# A nanobody against an archaeal cold-shock domain protein

Our target is a protein from the archaeal group Thermoplasmata that contains a cold-shock domain. The site is a set of strands and loops where aromatic side chains lie among lysines, arginines and a few aspartates. Every structure here is computed, and every verdict on binding is a prediction from a modeled interface, with nothing measured.

Here is the target: MNDRLRELLNPVVGLCRDCEEELKDKMKCAMCGRDLYSYEGKVYECPICGNFYCSECWEKMEGHEIYKGVIKRWFEKRNYGFIKSKKFRKDVFIHADDADFIPEVGEKVEFEVEDTDRGPRARKIRKAK

And here is the starting nanobody: EVQLVESGGGLVQPGGSLRLSCAASGFTFSDYIMAWFRQAPGKEREGVSGIRTYDGRTYYADSVKGRFTISSDNAKNTVYLQMNSLRPEDTAVYYCARMDYGGYLTDHDDAYDYWGKGTLVTVSS

Here is the predicted structure of the unmutated complex.
């Protein structure tokens, strides 16, 4: 079996130039519909269903671990602070826009974490029981 | 005792360069965010640049992007600010500061708990 035939048996890689142009139009995120051929982020393929996803949608499907912690510091005038959590060596940034309550020092919270350009930031913050 | 000692300030012509240093002691340097702030006469103190010493991630104020470079030498417990293409509006006292909260690079000075005495930079003909 020559290398050309081996490439054609892989539907993502090794197509002829004309076939690559046609495949370009068919590559869409199964979740959001975004054109994946022009997408500059990482593209994922589900090994079970064979669908393709953009990195943003892939992260949503994996679910987000929910963490627990306590609000350690709160700077009311600037609407931000920090959460202490056993799962993180450094305190996690919190902004009032991401909480469904008025944050106070000592409050037990549950939250998700997003890694941002500035570092890890808590999201979807709510009071814990 | 935590100490932060700035050096390298001085008088420089517009378009010139200076390199500021902040020698740190009294804590495990590689565990912290370090930052430079500045305060011009009659103005509020503002964030200039910050670095996470443990992974090298940085931020810059918009007014200094492309002209200033923050770096650290963890072996020497020292943070640097290379200031190029200096302008008269860069005239200020420059302060080194340490954060002991979190891993999020913020430019708000109330997140920083230790401060140096500052070093004066004057940009003038």
């Amino acid at each position: 079996m020559n290398d050309r035939l081996r490439e054609l048996l892989n539907p993502v890689v090794g197509l002829c130039r004309d076939c690559e142009e046609e495949l370009k139009d068919k590559m869409k995120c199964a979740m959001c519909g975004r054109d994946l051929y022009s997408y500059e982020g990482k593209v994922y393929e589900c090994p079970i269903c064979g669908n393709f996803y953009c990195s943003e949608c892939w992260e949503k499907m994996e679910g987000h671990e929910i963490y627990k912690g306590v609000i350690k510091r709160w700077f009311e005038k600037r609407n931000y602070g920090f959460i202490k959590s056993k799962k993180f060596r450094k305190d996690v940034f919190i902004h009032a826009d991401d909480a469904d309550f008025i944050p106070e020092v000592g409050e037990k919270v549950e939250f998700e974490v997003e890694d941002t350009d500035r570092g890890p930031r808590a999201r979807k913050i709510r009071k814990a029981k | 005792e935590v100490q932060l000692v700035e050096s390298g300030g001085g008088l420089v012509q517009p378009g010139g360069s200076l390199r500021l240093s902040c020698a740190a002691s009294g804590f495990t340097f590689s565990d912290y965010i370090m930052a430079w702030f500045r305060q011009a006469p009659g103005k509020e103190r503002e964030g200039v640049s910050g670095i996470r010493t443990y992974d090298g991630r940085t931020y810059y104020a918009d007014s200094v992007k492309g002209r200033f470079t923050i770096s650290s030498d963890n072996a020497k417990n020292t943070v640097y600010l290379q200031m190029n293409s200096l302008r008269p509006e860069d005239t200020a006292v420059y302060y080194c500061a340490r954060m002991d909260y979190g891993g999020y690079l913020t430019d708000h000075d109330d997140a920083y708990d230790y401060w140096g005495k500052g070093t004066l930079v004057t940009v003038s003909s």

Numbering runs sequentially along each chain, without an antibody scheme. The binder's CDR3 loop makes most of the starting contacts, joined by Asp31 in CDR1 and by Arg57 and Tyr59 in CDR2. Each round changes the baseline, meaning the best design so far.

## CDR3 and its neighboring loops

Round 1. Given p.Ile33Thr + p.Met99Asp + p.His108Ala, the variant is expected to bind less well than the baseline. Binder Ile33 and Met99 have no steady target contacts, but His108 hydrogen-bonds to target Arg78 and rests against Arg78 and Tyr80. Alanine cannot replace that ring, which may matter, though no reliable pose emerges to show it.

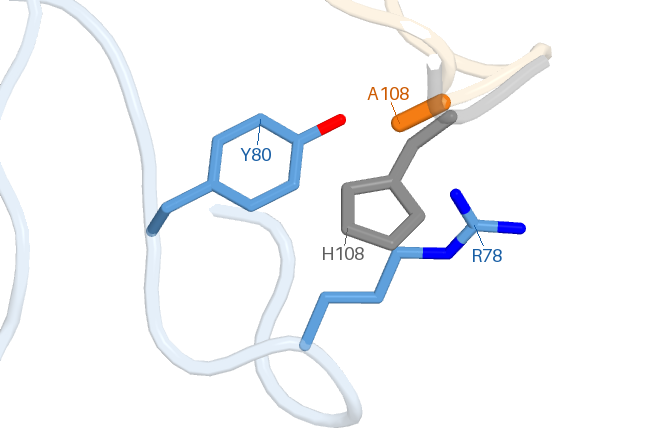
p.His108Ala beside target Arg78 and Tyr80, with the old side chain gray, the new one orange and target residues blue. In every panel, a dashed line is a polar contact in that particular model; the description keeps to bonds found in a majority of the models.

Round 2. For p.Arg57Tyr + p.Gly102Asp, predicted affinity is compromised. Binder Arg57 pairs with target Asp115 and hydrogen-bonds to the Thr116 backbone, and tyrosine lacks the charge for that pairing. The new aspartate also replaces a glycine near target Asp91, risking repulsion. The pose is uncertain, so either could be responsible.

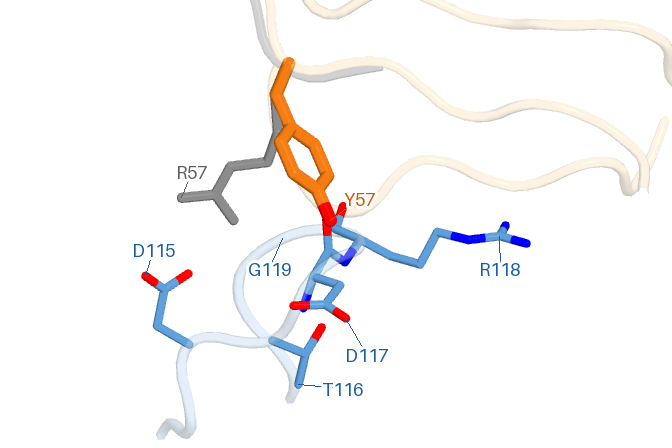
p.Arg57Tyr, laid onto the earlier pose, near target Asp115 and Thr116.

Round 3. According to the model, p.Gly102Val + p.Leu105Met + p.Asp107Arg leaves binding about the same. Binder Val102 gains packing against target Phe82, and Met105 keeps leucine's packing and backbone hydrogen bonds with target Arg118. But binder Arg107 brings a like charge near Arg118, and binder Tyr101 shifts from target Arg73 and Phe82 to Arg89 and Lys90. Gains and losses may cancel, and we keep the baseline.

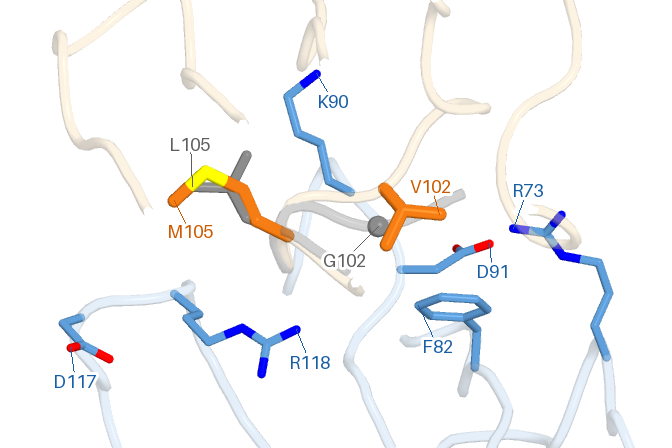
p.Leu105Met and p.Gly102Val with target Phe82 and Arg118.

## Around the target's Lys72, Arg73 and Phe82

Round 4. Under p.Met99Phe + p.Tyr101Glu, predicted binding is far better. Binder Phe99 reaches target Phe82, where methionine made no steady contact. Binder Glu101 trades tyrosine's contacts with target Arg73 and Phe82 for salt bridges to Lys72 and Arg73, plus a backbone hydrogen bond with Asp91, despite that residue's like charge. The pair plausibly divides the work, a ring for the aromatic surface and an acid for the basic one. Both changes enter the baseline.

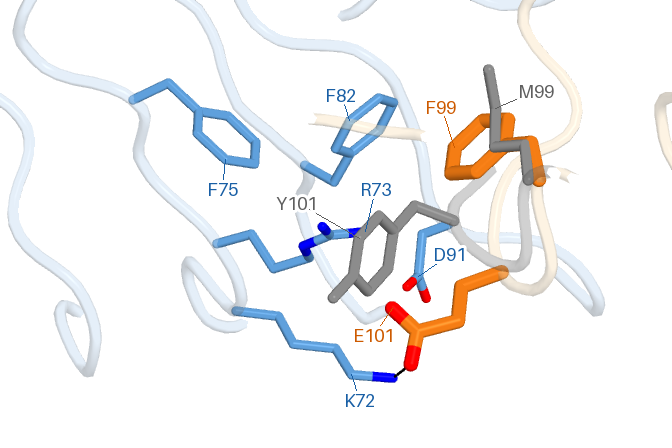
p.Tyr101Glu and p.Met99Phe with target Lys72, Arg73, Phe82 and Asp91.

Round 5. As a result of p.Glu101Trp + p.Asp109Trp, much of the predicted affinity is lost. Binder Glu101 pairs with target Lys72 and Arg73, and binder Asp109 with target Arg78. Bulky, neutral tryptophans cannot form those salt bridges, a likely reason why the model finds no convincing pose.

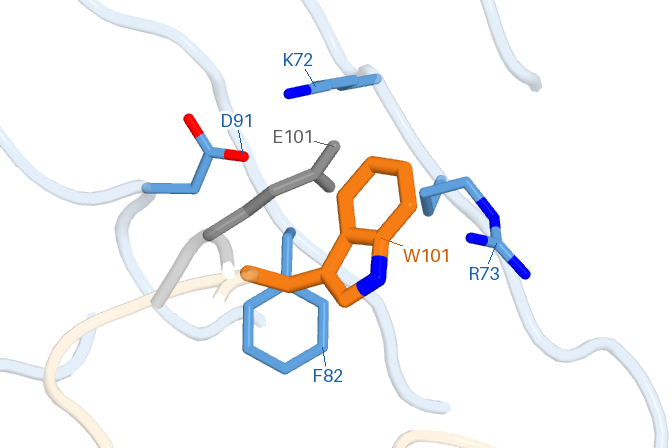
p.Glu101Trp near target Lys72, Arg73 and Asp91.

## The aromatic surface and the Arg118 loop

Round 6. Compared with the baseline, the binder carrying p.Gly103Asp + p.His108Trp + p.Ala111Tyr shows a large loss of predicted affinity. Binder Asp103 pairs with target Lys90, while Trp108 and Tyr111 both reach target Phe93. However, the backbone hydrogen bonds from binder position 111 to target Arg73 and Tyr80 disappear, as do the links from binder Asp110 and Asp113 to Arg73. The added packing may come at the expense of that polar network.

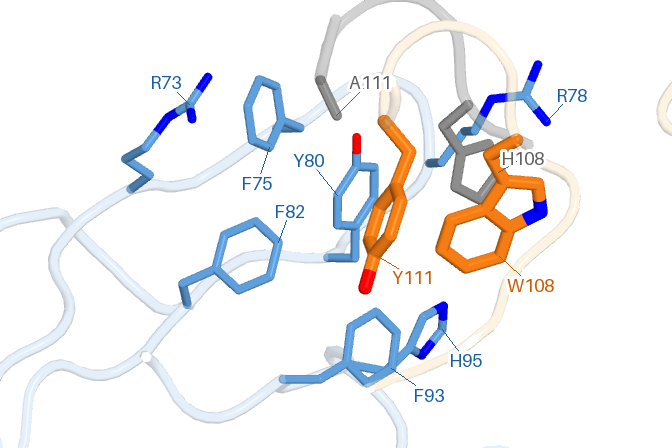
p.Ala111Tyr and p.His108Trp with target Arg73, Tyr80, Phe82 and Phe93.

Round 7. Given p.Gly103Ser + p.Ala111Ile, the variant is expected to fall far short of the baseline in binding. Binder Ser103 meets target Pro120, and Ile111 lies against target Phe75, Tyr80 and Phe82. Alanine's backbone hydrogen bonds go again, and binder Glu101 loses its bridge to target Lys72. Perhaps the loop seats differently around the larger side chains.

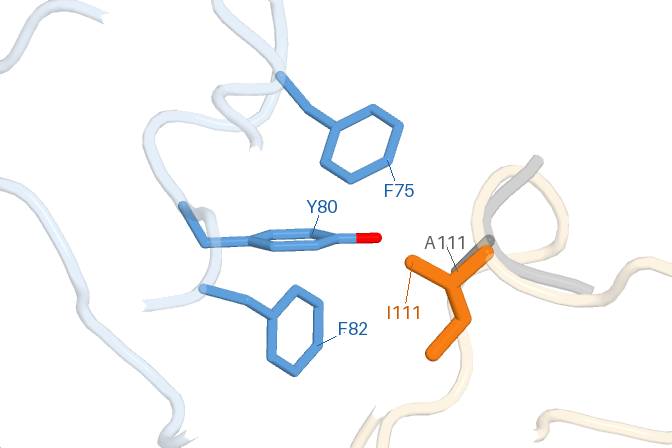
p.Ala111Ile, with the old binder laid onto the new pose, beside target Phe75, Tyr80 and Phe82.

Round 8. For p.Leu105Asp + p.His108Ile, predicted affinity is badly compromised, and the pose is unresolved. Aspartate might seem a natural partner for target Arg118, but binder Leu105 holds that residue through packing and backbone hydrogen bonds. Methionine preserved both, suggesting that a nonpolar side chain suits this spot. Isoleucine meanwhile removes the ring lying against target Arg78 and Tyr80.

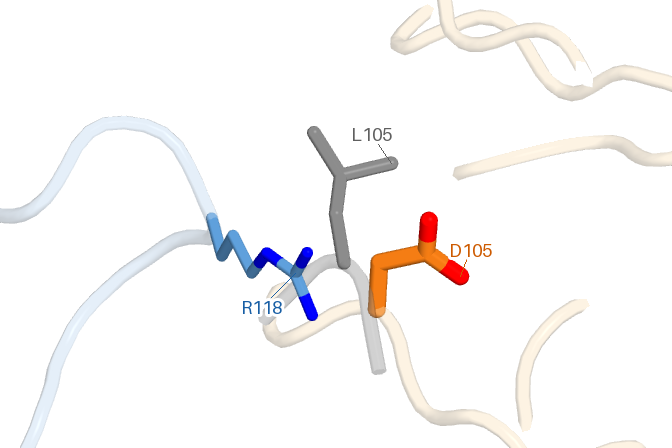
p.Leu105Asp beside target Arg118.

Round 9. According to the model, p.Thr106Leu + p.His108Trp + p.Ala111Tyr sharply decreases binding. Binder Thr106 only grazes target Phe82 and Arg118, while His108 and Ala111 both contact target Tyr80. Enlarging all three could crowd this loop, but without a dependable pose the contacts cannot explain the result.

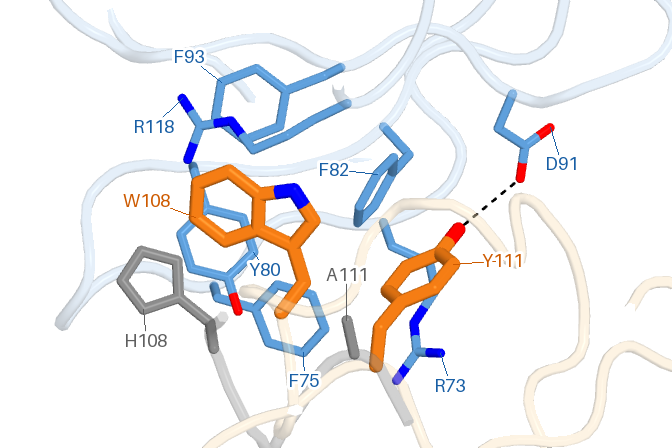
p.Ala111Tyr and p.His108Trp near target Phe75, Tyr80, Phe82 and Phe93.

## Charged partners across the site

Round 10. Under p.Asp31Glu + p.Arg57Tyr + p.Asp113Gly, predicted binding is far worse. Binder Asp31 bridges to target Arg89 and Lys90, Arg57 to target Asp115, and Asp113 to target Arg73. The first is lengthened and the others lose their charge. With no trustworthy pose, we cannot apportion the cost.

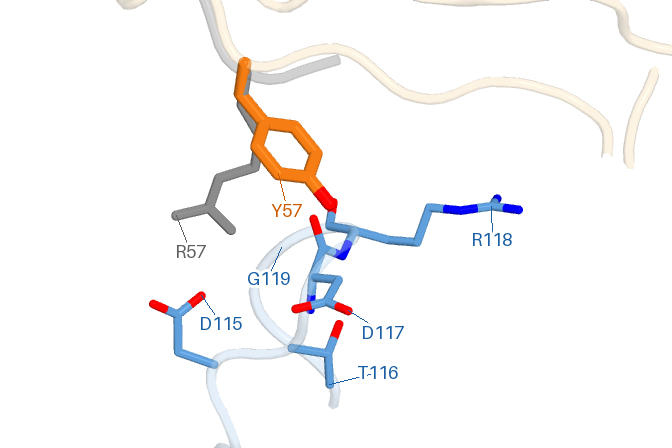
p.Arg57Tyr, laid onto the earlier pose, alongside target Asp115 through Gly119.

Round 11. As a result of p.Glu101Tyr + p.Thr106Pro + p.Asp113Gly, predicted affinity drops steeply. Both acids pairing with target Arg73 are removed, along with the bridge to target Lys72, and proline constrains the binder's backbone. Lost charge pairing is a reasonable suspect, though the model settles on no clear pose.

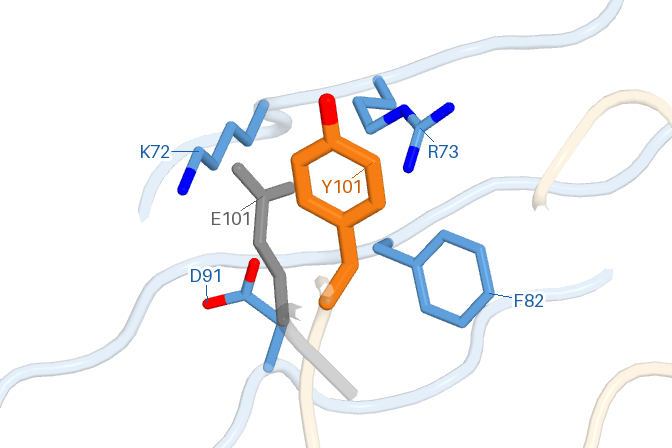
p.Glu101Tyr, laid onto the earlier pose, near target Lys72, Arg73 and Phe82.

## CDR3 along the target's Tyr80 and Phe93

Round 12. Compared with the baseline, the binder carrying p.Tyr104Phe + p.Ala111Asn shows much weaker predicted binding. Binder Tyr104 nestles against target Phe93, Arg118, Gly119 and Arg121, and phenylalanine removes only its hydroxyl. Asparagine puts a polar amide where alanine touches target Phe82. Either could matter, and the pose is too uncertain to tell.

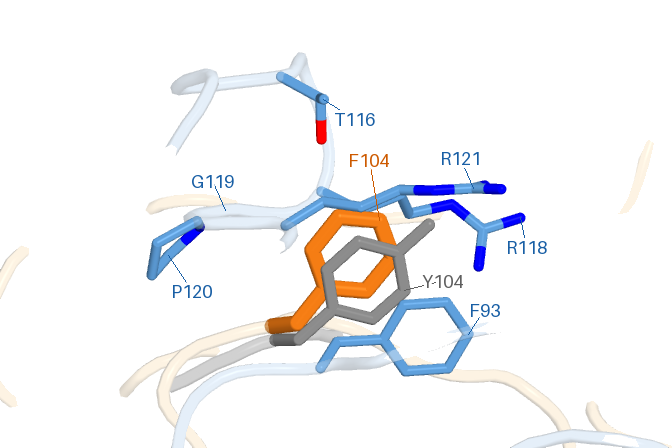
p.Tyr104Phe, laid onto the earlier pose, with target Phe93, Arg118, Gly119 and Arg121.

Round 13. Given p.Gly103Asp + p.Thr106Leu + p.His108Trp, the variant is expected to surpass the baseline in binding. Binder Asp103 lies against target Lys90 and Pro120, and Leu106 reaches target Tyr80 and Phe93. Trp108 keeps histidine's partners and adds target Phe93 and His95. Broader nonpolar coverage plausibly outweighs a few lost polar contacts, and all three changes carry forward.

Notice that each appeared in round 6 or 9, there alongside Tyr111. Here the binder keeps Ala111, so the combination seems to matter.

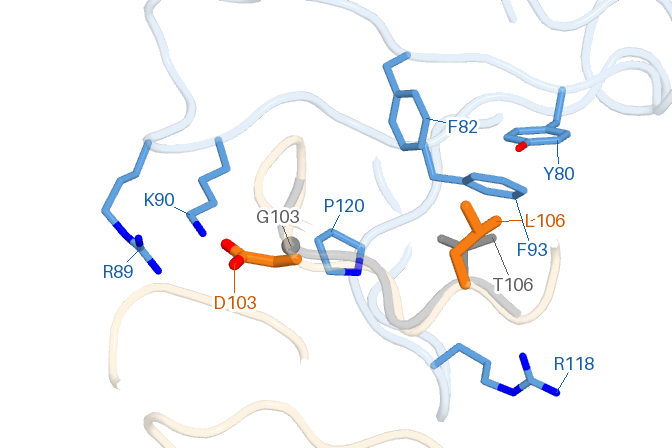
p.Gly103Asp and p.Thr106Leu with target Tyr80, Lys90, Phe93 and Pro120.

Round 14. For p.Asp107Pro + p.Ala111Tyr + p.Asp113Ser, predicted affinity is improved. Binder Pro107 replaces a salt bridge to target Arg118 with packing. Tyr111 now lies against target Arg73, Phe75 and Phe82, whereas in round 6 it faced Tyr80, Phe82 and Phe93. Binder position 113 has no steady contact before or after, and binder Glu101 gives up target Arg73 while keeping Lys72. The surrounding changes may let the tyrosine fit, though none is tested alone. This becomes the baseline.

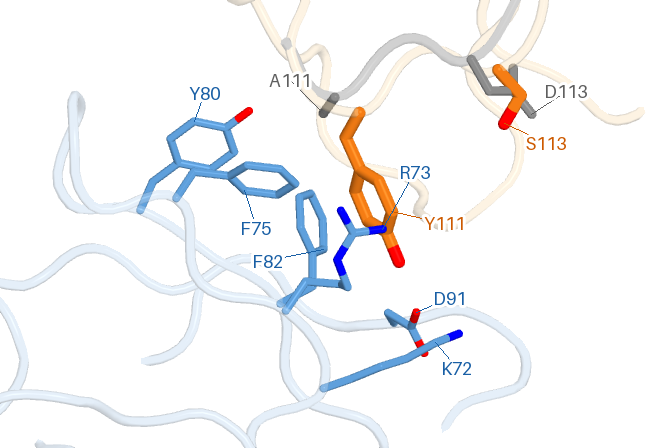
p.Ala111Tyr and p.Asp113Ser near target Arg73, Phe75 and Phe82.

## The rim and center of the interface

Round 15. According to the model, p.Asp31Asn + p.Tyr59Asp + p.Tyr104Ile greatly decreases binding. Asparagine removes the charge facing target Arg89 and Lys90. Both binder tyrosines rest against target Arg118, with Tyr104 also covering Phe93, and neither replacement offers a flat ring. These are plausible costs, but no credible pose confirms them.

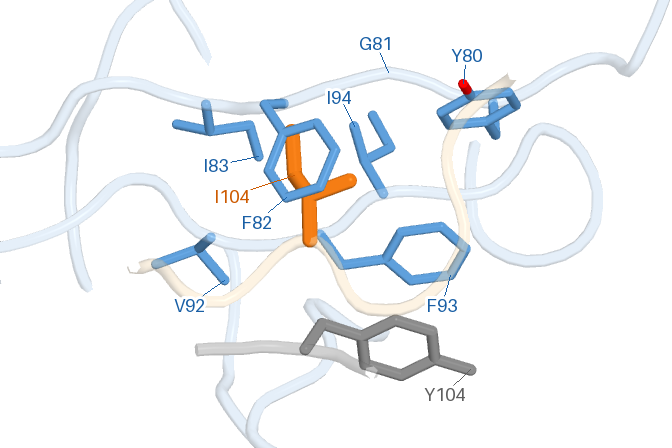
p.Tyr104Ile, laid onto the earlier pose, near target Tyr80, Phe82 and Phe93.

Round 16. Under p.Asp31Ser + p.Glu101Asp + p.Tyr111Glu, predicted binding is much worse. Binder Ser31 keeps the backbone hydrogen bond to target Lys90 but loses the salt bridges to Arg89 and Lys90. The shorter Asp101 no longer reaches target Lys72, yet stays near the like charge of Asp91. New bridges from binder Glu111 to target Arg73 and binder Asp103 to target Lys90 apparently fail to compensate, perhaps partly because Glu111 sets a charge against aromatic rings.

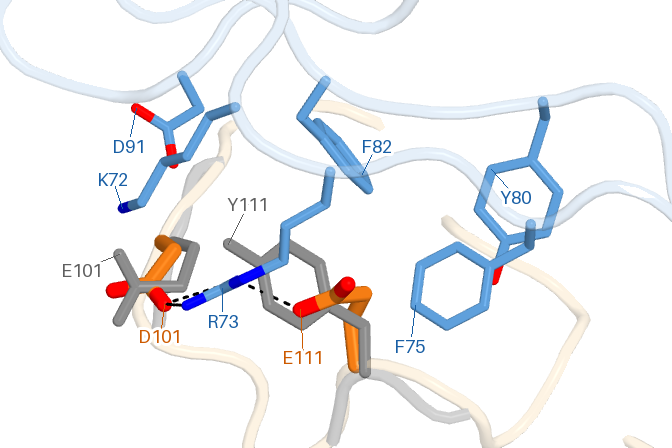
p.Tyr111Glu and p.Glu101Asp, with the old binder laid onto the new pose, near target Lys72, Arg73, Phe75 and Asp91.

Round 17. As a result of p.Leu106Ser + p.Pro107Asp + p.Trp108Tyr, predicted affinity falls markedly. Binder Leu106 and Trp108 together cover target Arg78, Tyr80, Phe82 and Phe93, and both replacements are smaller. Aspartate also undoes the proline beside target Arg118. Reduced packing and a looser loop may be responsible, though the pose is again unreliable.

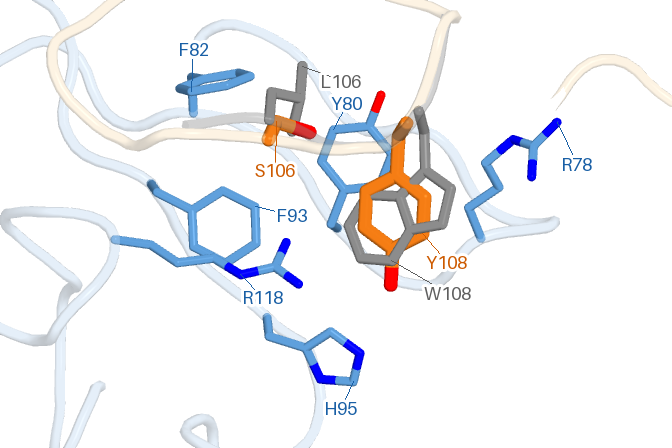
p.Trp108Tyr and p.Leu106Ser with target Arg78, Tyr80, Phe82 and Phe93.

## What this target wants

The best design comes from round 14 and carries the changes of rounds 4, 13 and 14, all in CDR3. It is predicted to bind far better than the start, with a confidently modeled interface.

Its sequence is: EVQLVESGGGLVQPGGSLRLSCAASGFTFSDYIMAWFRQAPGKEREGVSGIRTYDGRTYYADSVKGRFTISSDNAKNTVYLQMNSLRPEDTAVYYCARFDEGDYLLPWDDYYSYWGKGTLVTVSS

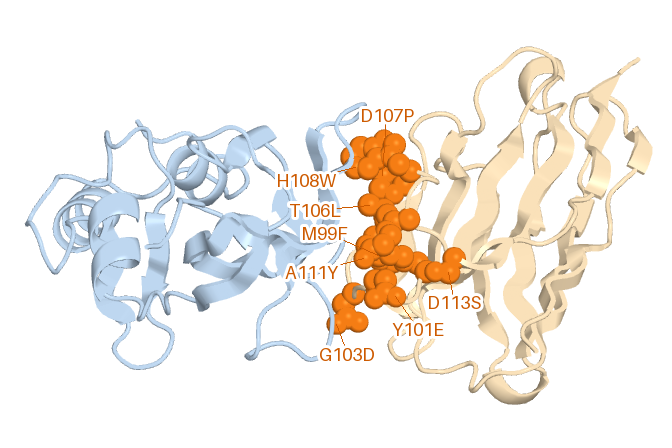
The final complex, with the target pale blue, the binder pale orange and side chains that differ from the start as orange spheres.

The predictions favor covering the target's Phe75, Tyr80, Phe82 and Phe93 with aromatic and nonpolar side chains, here binder Phe99, Tyr104, Leu106, Trp108 and Tyr111. They also favor wrapping target Arg118 with binder Tyr59, Tyr104, Leu105 and Pro107, while keeping the backbone hydrogen bonds at position 105.

Around that core, they favor charges with the right reach: binder Asp31 for target Arg89 and Lys90, binder Glu101 for target Lys72, and binder Arg57 for target Asp115. The framework's Glu44 also pairs with target Lys77.

They disfavor removing those charges, shrinking the side chains over the aromatic surface, or adding an acid merely because an arginine is nearby. Bulk at binder position 111 is favored only in the right company. Since every round combines changes, each preference is an inference about a residue among its neighbors.